# Reading the interface between a minibinder and a Gemmiger recombinase family protein

The target is a recombinase family protein from Gemmiger: MIVVECLYTSNEIEEETILREQQKRCLAAAASYGWAVRREVFEPLQLSARGMDDRTGIQTILDDVCNRRFDLLMIASMDRLSYDKEEVKAFLAEMGLNGISIFNVGSNTVTLASGWDLMAFIRQMISPENGGDAQ

The starting binder is a 72-residue minibinder: NRMLELLERIYELAEQLRTLYKQKFFLIEEMMRRGATEERDRRRQRLRRQLEARLRELRRVVREYIRERRRQ

Co-folded model of the target and the binder:
Amino acid sequence: MIVVECLYTSNEIEEETILREQQKRCLAAAASYGWAVRREVFEPLQLSARGMDDRTGIQTILDDVCNRRFDLLMIASMDRLSYDKEEVKAFLAEMGLNGISIFNVGSNTVTLASGWDLMAFIRQMISPENGGDAQ
Amino acid sequence: NRMLELLERIYELAEQLRTLYKQKFFLIEEMMRRGATEERDRRRQRLRRQLEARLRELRRVVREYIRERRRQ
């Protein structure tokens, strides 16, 4: 059985409606495909105001990614992960390294987190210019 | 040359991981279109274990590569 985790985020003041709509869509899709929902994370308006290190919800998902506890991350759109493009790249690279894909609820499609650029990510990890930190 | 050997191993492992990740992605797509079966779920679990093993090895070799570079 495919196992999923859901991330619900808002970048607007009327958070309850936005988060609930995302939840409804994710749970309906998971039920339709017979997926097991392992975790639902709700992140209110603080998404754009804070870096990922300060977001306990997304850090919980990252821990599950690093331990390969699920198969698909269900999200409304990639823009909901972070306003910081480098944080998005790092998040997607970690997902790709651990074999976790993305289900975009808005488009109802599955995409590779970093399947097309896994080699580029590894080159960055070992590059002298980027410090070559292994994680 | 030790650095070259480590680098070659890193790219080899990265290629293996890319292949396994694509295989898992296509299996998930197949399961979405044609339904989940016990056999497809066993394949998914095998792919997860293979990914885990290759990732563990890649992280080990990358750390050794970084240490070796810092010695030079």

The binder lays two helices across the target. In its first helix, Tyr11 and Ala14 meet target Met119, Tyr21 and Phe25 lie against target Leu112, and Met32 touches a group of target aromatics. Its second helix runs from the target's N-terminus, past target Arg68, to the region around target Ile126. Binder Lys24 and Arg44 both form salt bridges with target Asp71.

All structures and binding effects here are computed with a model, not measured. Each mutant is made from, and compared with, the best design so far, called the reference. Initially, that is the starting binder.

## 1. Ala14Lys

If the binder takes on Ala14Lys, its engagement with the target will likely be severely impaired. The small alanine rests against target Met119, whereas lysine reaches to target Trp116 and Leu118. The pose shifts, and despite some new contacts, binder Tyr11, Leu58 and Val62 lose hydrophobic partners. A long, charged side chain probably fits poorly on this nonpolar patch.

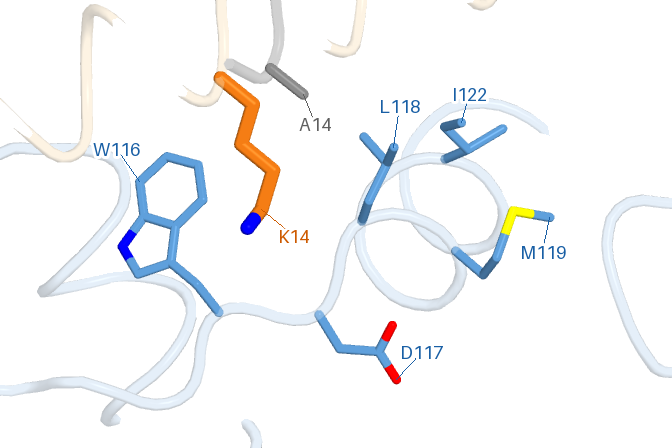
Ala14Lys near target Trp116, Leu118 and Met119, with the old side chain gray, the new one orange and target residues blue. Throughout, dashed lines are the polar contacts of just the one model drawn; a bond that most other predictions lack is treated as absent in the text.

## 2. Asp41His

My read on Asp41His is a probable large loss in affinity. In the binder's second helix, Asp41 hydrogen-bonds to the backbone of target Met1. Histidine still touches Met1 but makes no such bond. A compact, negatively charged acceptor seems well suited to the start of the target chain.

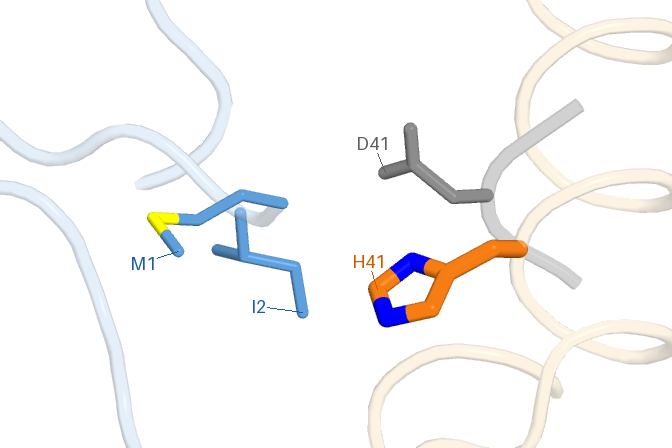
Asp41His beside target Met1 and Ile2.

## 3. Leu55Trp

The binder carrying Leu55Trp is predicted to match the reference in binding the target. Leucine contacts target Leu97, while the larger indole reaches target Arg68, Phe121 and Met125. The pose moves: binder Ile10 and Tyr11 gain hydrophobic contacts, while binder Ala14 and Tyr21 lose some of their interactions. The gains and losses may simply cancel.

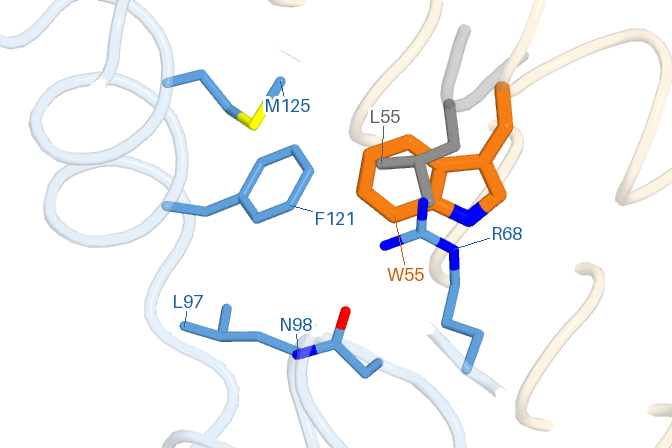
Leu55Trp among target Arg68, Leu97, Phe121 and Met125.

## 4. Phe25Trp

With Phe25Trp, engagement is expected to be greatly weakened. The phenyl ring, in the binder's first helix, lies across target Val110, Thr111 and Leu112. The mutant cannot be placed reliably on the target, so there are no new contacts to read. One plausible explanation is that the wider indole does not fit the same space.

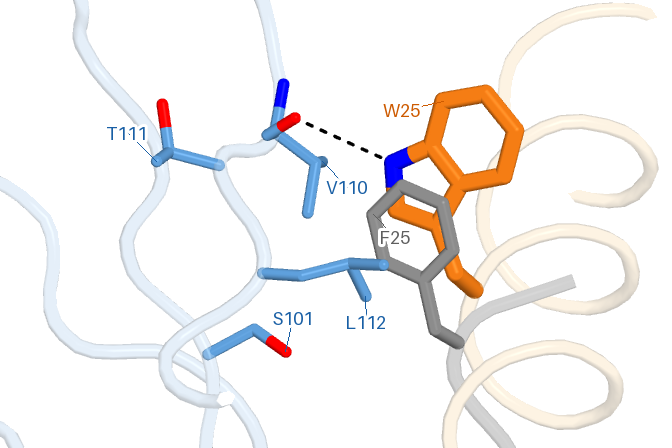
Phe25Trp next to target Val110, Thr111 and Leu112.

## 5. Asp41Val

Asp41Val probably brings a steep loss in affinity. Valine's side chain cannot hydrogen-bond to the backbone of target Met1, and no dependable complex emerges. Histidine and valine are very different, yet both remove the carboxylate, which suggests that this group is what the position needs.

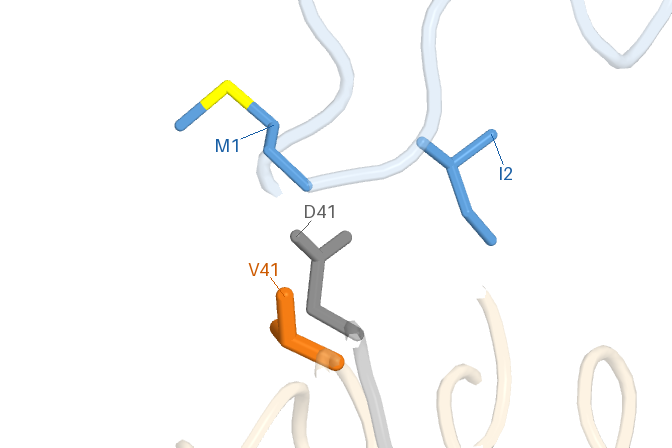
Asp41Val near target Met1 and Ile2.

## 6. Glu52Gln

The Glu52Gln mutant is predicted to fall far short of the reference. Glutamate in the binder's second helix both lies against target Arg68 and forms a salt bridge with it. Glutamine keeps the contact but loses the bridge. Because the two side chains are nearly the same shape, this is good evidence that the charge matters.

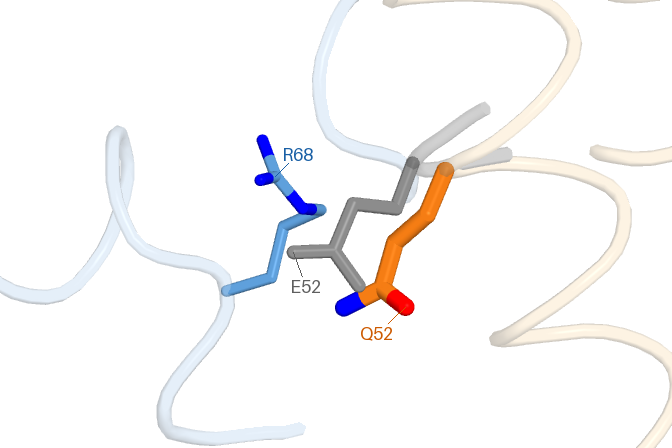
Glu52Gln facing target Arg68.

## 7. Lys22Ala

If the binder takes on Lys22Ala, its engagement will likely be preserved. This first-helix lysine has no consistent partner on the target, and alanine only grazes target Leu112. Although it directly follows binder Tyr21, the position appears to contribute little to the interface.

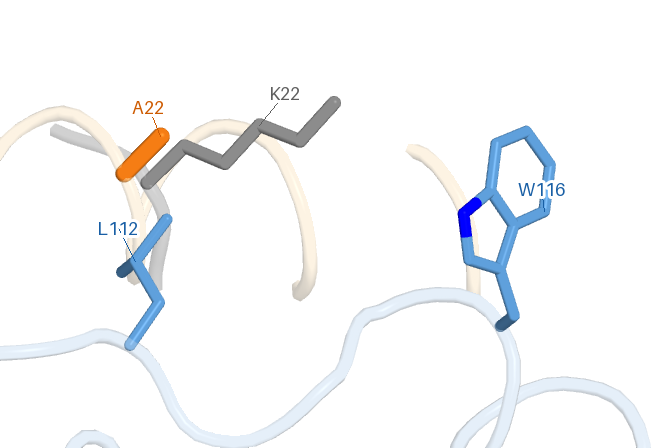
Lys22Ala near target Leu112 and Trp116.

## 8. Ile66Asn

For Ile66Asn, my read is probably no real difference in affinity. Late in the binder's second helix, isoleucine touches Gly132 and Asp133 in the target's tail. Asparagine keeps the Gly132 contact and adds a hydrogen bond to its backbone. This loop seems to accept either a nonpolar or a polar neighbor.

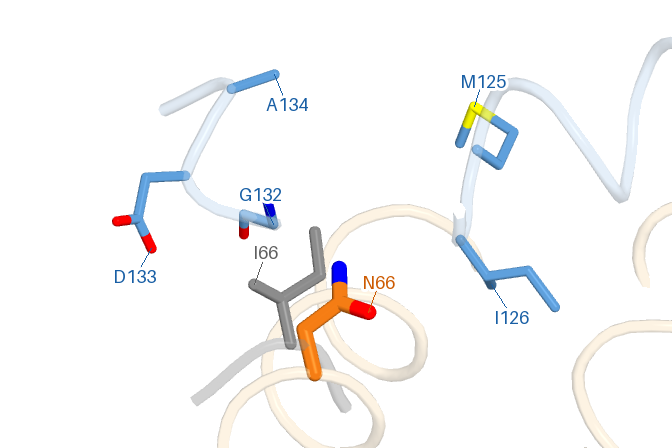
Ile66Asn beside target Gly132 and Asp133.

## 9. Leu55Phe

Carrying Leu55Phe, the binder is predicted to underperform the reference. Leucine sits against target Leu97, but phenylalanine only brushes target Arg68, Leu97 and Phe121. Some hydrophobic contacts rearrange, and binder Glu52 loses its salt bridge with Arg68. Since the larger tryptophan is tolerated, size alone is no explanation. More likely, phenylalanine disturbs its neighbors without gaining firm contacts in return.

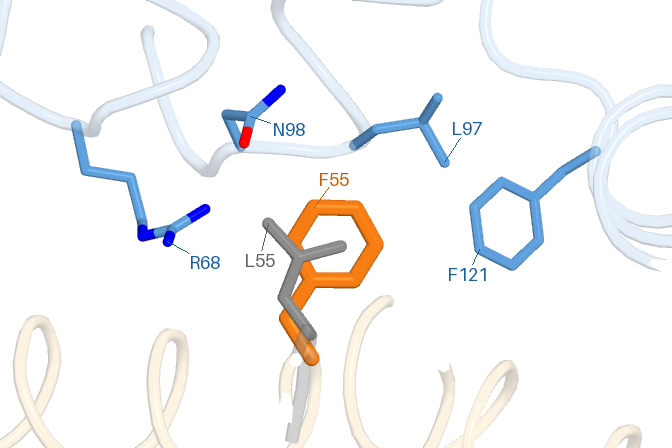
Leu55Phe among target Arg68, Leu97 and Phe121.

## 10. Ala14Arg

Ala14Arg will likely impair engagement severely. Arginine keeps alanine's contact with target Met119 and adds target Leu118 and Ile122, but binder Val62 and Ile66 lose touch with target Ile126 and Gly132. As with lysine, a long cation on this hydrophobic helix seems to unsettle the second binder helix. Touching more residues locally need not help the whole interface.

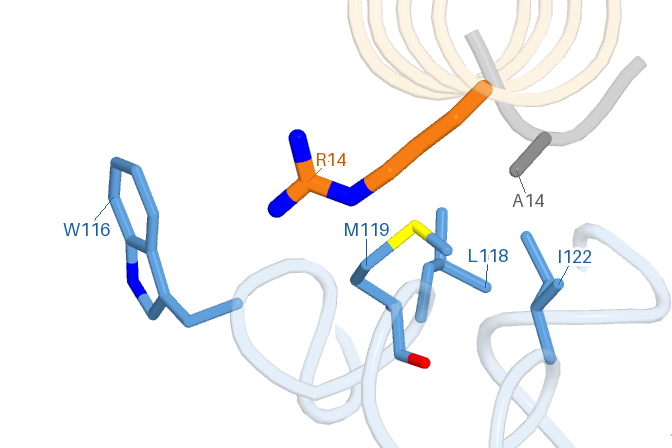
Ala14Arg against target Leu118, Met119 and Ile122.

## 11. Lys24Arg

I expect Lys24Arg to cause a large loss in affinity. The first-helix lysine forms a salt bridge with target Asp71 and a hydrogen bond to the backbone of target Gly99. Arginine retains the charge, yet the mutant has no trustworthy modelled placement. The broad guanidinium group may be unable to satisfy both partners as the compact amine does.

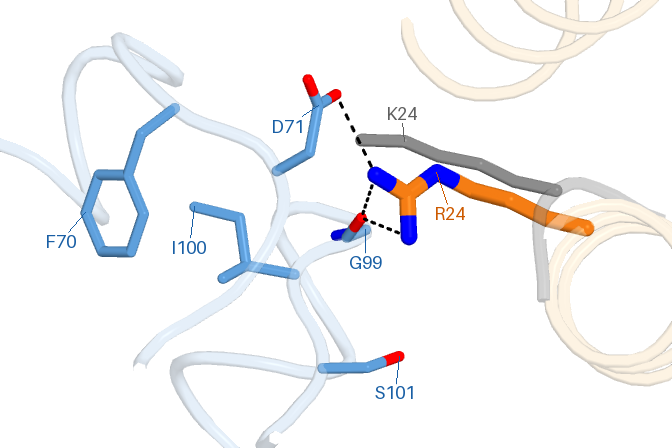
Lys24Arg near target Asp71 and Gly99.

## 12. Met32Trp

The Met32Trp mutant is computed to bind far less well than the reference. Late in the binder's first helix, methionine nestles among target Tyr33, Trp35, Phe103 and Val110. With tryptophan, the position of the binder becomes uncertain. A flexible side chain can adapt to such an aromatic pocket, whereas a rigid double ring probably crowds it.

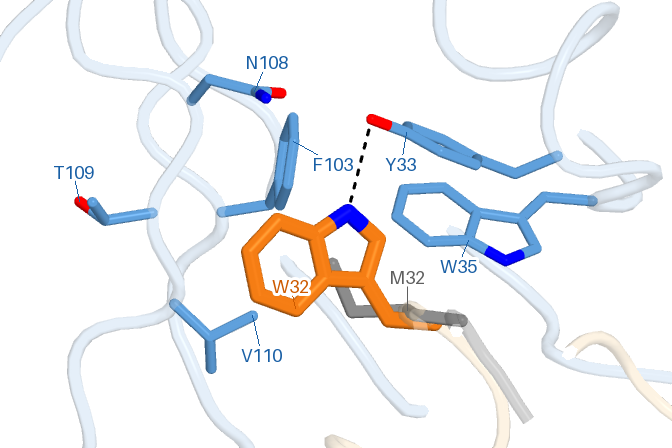
Met32Trp among target Tyr33, Trp35, Phe103 and Val110.

## 13. Phe25Thr

If the binder takes on Phe25Thr, its engagement will likely be impaired. Threonine still reaches target Val110 but gives up Thr111 and Leu112. Binder Lys24 also loses its salt bridge with target Asp71, and binder Tyr21 its hydrogen bond to target Ala113. Taken with the tryptophan result, this suggests that phenylalanine is well sized for the surface and helps seat its neighbors.

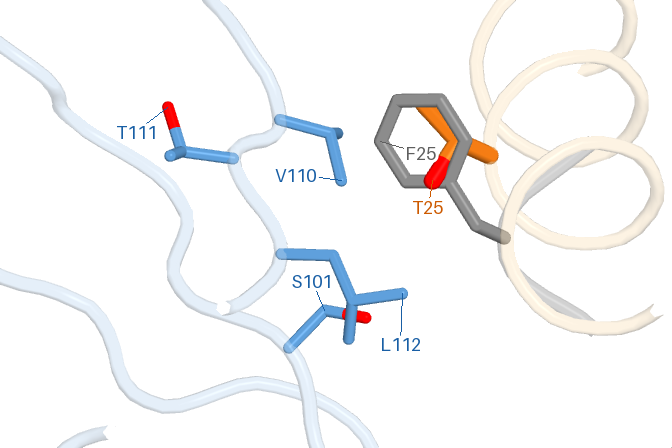
Phe25Thr next to target Val110, Thr111 and Leu112.

## 14. Arg44Phe

My read on Arg44Phe is a probable gain in affinity. In the binder's second helix, arginine hydrogen-bonds to the backbone of target Met1 and forms a salt bridge with target Asp71. Phenylalanine gives up both, while still contacting target Ile2 and Asp71. Binder Tyr21 also moves from target Gly96 and Ile100 toward Leu97 and Asn98. A nonpolar neighbor for Ile2 may be worth more than the lost polar bonds. This mutant becomes the reference.

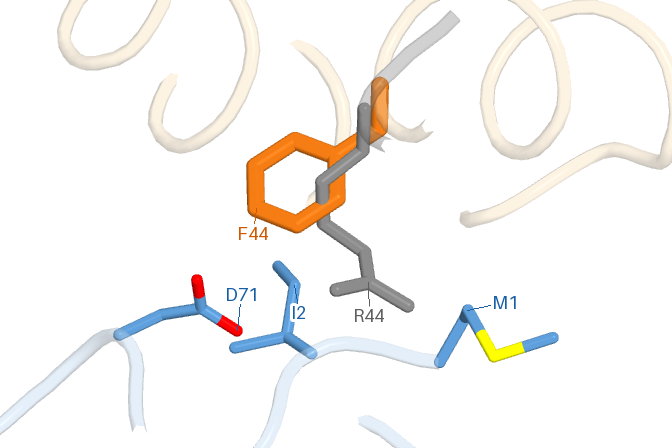
Arg44Phe beside target Met1, Ile2 and Asp71.

## 15. Arg59Ser

With Arg59Ser, the binder is predicted to perform about as well as the new reference. This second-helix arginine hydrogen-bonds to the backbone of target Gln135 but also sits near the like charge of target Arg68. Serine makes no lasting contact. Losing the bond may offset relieving the repulsion, or neither may matter much.

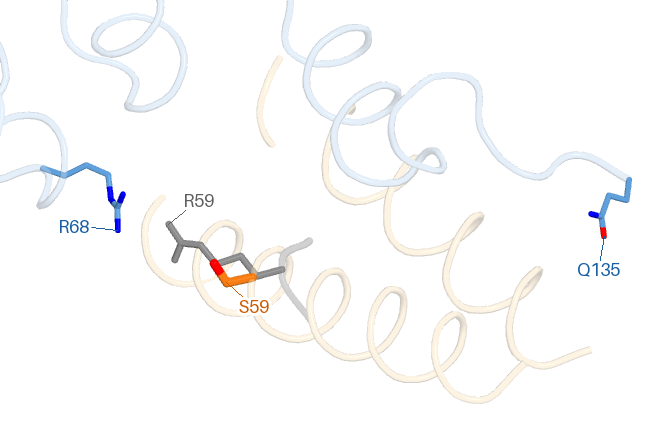
Arg59Ser near target Arg68 and Gln135.

## 16. Arg70Glu

Engagement will likely be unchanged by Arg70Glu. Near the binder's C-terminus, arginine only skims target Gly132, and glutamate finds no regular partner. Binder Arg69 picks up a contact with target Pro128. Tolerance of a full charge reversal suggests that position 70 lies outside the working interface.

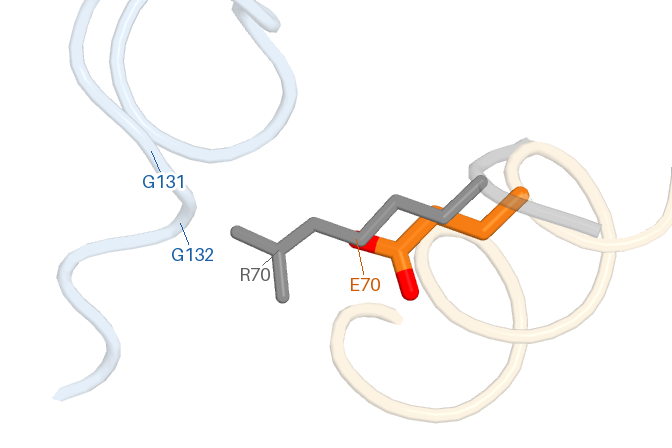
Arg70Glu near target Gly131 and Gly132.

## 17. Gln45Trp

Gln45Trp probably makes no real difference to affinity. The second-helix glutamine has only a glancing contact with target Met1, and tryptophan does not settle against the target. A large hydrophobic group presumably offers little unless there is a surface for it to cover.

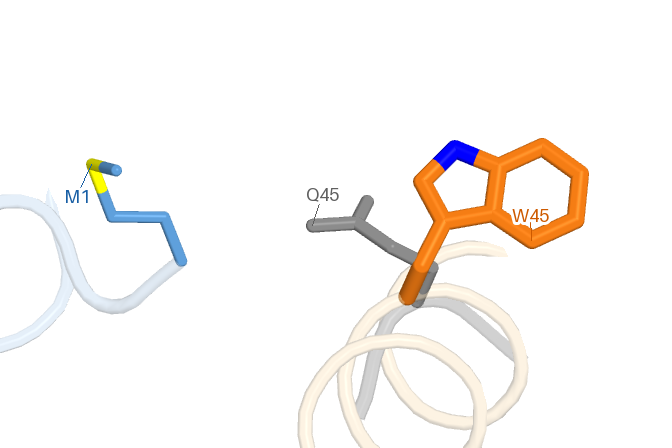
Gln45Trp near target Met1.

## 18. Ala14Tyr

The binder carrying Ala14Tyr is predicted to bind less well than the reference. In this reference, alanine touches target Ile122. Tyrosine adds target Leu118 and Met119, while binder Ile66 loses its contact with target Gly131. Tyrosine is uncharged, so its result alongside those of lysine and arginine points to bulk as a shared problem at position 14.

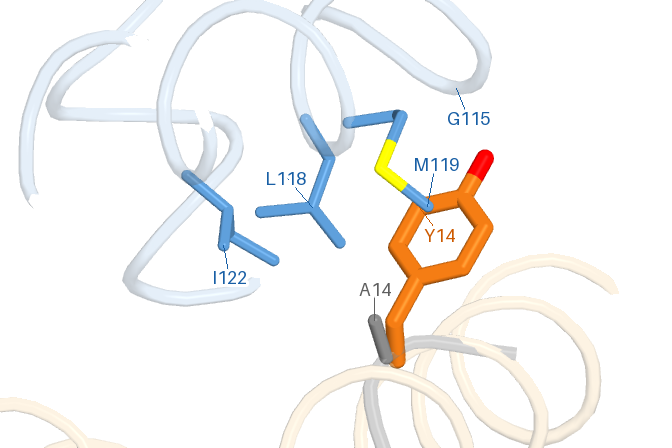
Ala14Tyr against target Leu118, Met119 and Ile122.

## 19. Phe44Leu

If the binder takes on Phe44Leu, its engagement will likely be enhanced. Leucine keeps the contact with target Ile2 and drops the one with target Asp71. Binder Tyr21 returns to target Gly96 and Ile100, recovering its hydrogen bond to the Ile100 backbone. The smaller side chain may cover Ile2 without pressing a nonpolar ring against a carboxylate. This mutant becomes the reference.

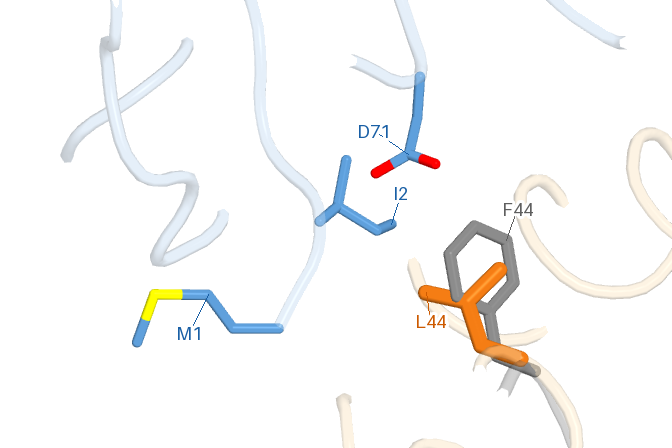
Phe44Leu beside target Met1, Ile2 and Asp71.

## The resulting design

The best design overall is the binder from mutant 19: NRMLELLERIYELAEQLRTLYKQKFFLIEEMMRRGATEERDRRLQRLRRQLEARLRELRRVVREYIRERRRQ

It differs from the start only by Arg44Leu, reached through phenylalanine. It is predicted to bind far better, and its interface is modelled with confidence. In this complex, binder Arg48 hydrogen-bonds to the backbone of target Met1 and forms a salt bridge with target Asp71, the roles Arg44 originally held. That may explain why those interactions can be spared at position 44.

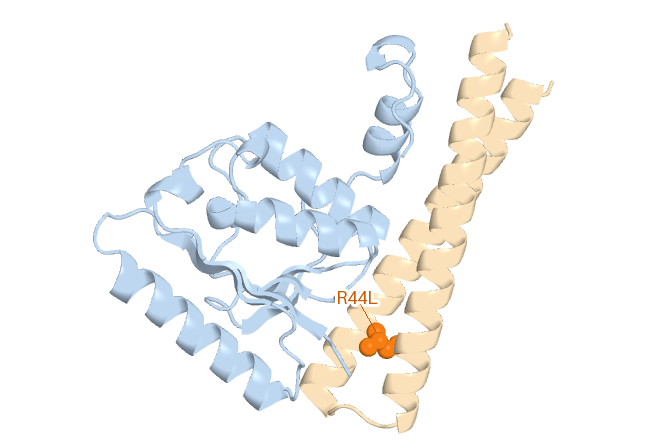
The whole final complex, with the target pale blue, the binder pale orange and the changed side chain, Leu44, as orange spheres.

## What this target wants from a binder

The predictions favor closely fitted nonpolar side chains: a small alanine at binder position 14 against the target's Leu118 to Ile122 stretch, phenylalanine at 25 over target Val110 to Leu112, and flexible methionine at 32 in the aromatic pocket. Beside target Ile2, position 44 does best with leucine, then phenylalanine, then arginine. Binder Tyr21 and Ile28 also sit in the interface, but their importance is untested.

The predictions also favor keeping three charged binder residues: Lys24 for target Asp71 and Gly99, Asp41 for the backbone of target Met1, and Glu52 for target Arg68. Even the conservative replacements at 24 and 52 are expected to cost a great deal of affinity.

The changes to avoid are those that remove these charges or alter their geometry, add bulk at 14, 25 or 32, or shrink Phe25. At 55, leucine and tryptophan are both preferred to phenylalanine. Binder positions 22, 45, 59, 66 and 70 each tolerate the one replacement tried, with no predicted gain in binding.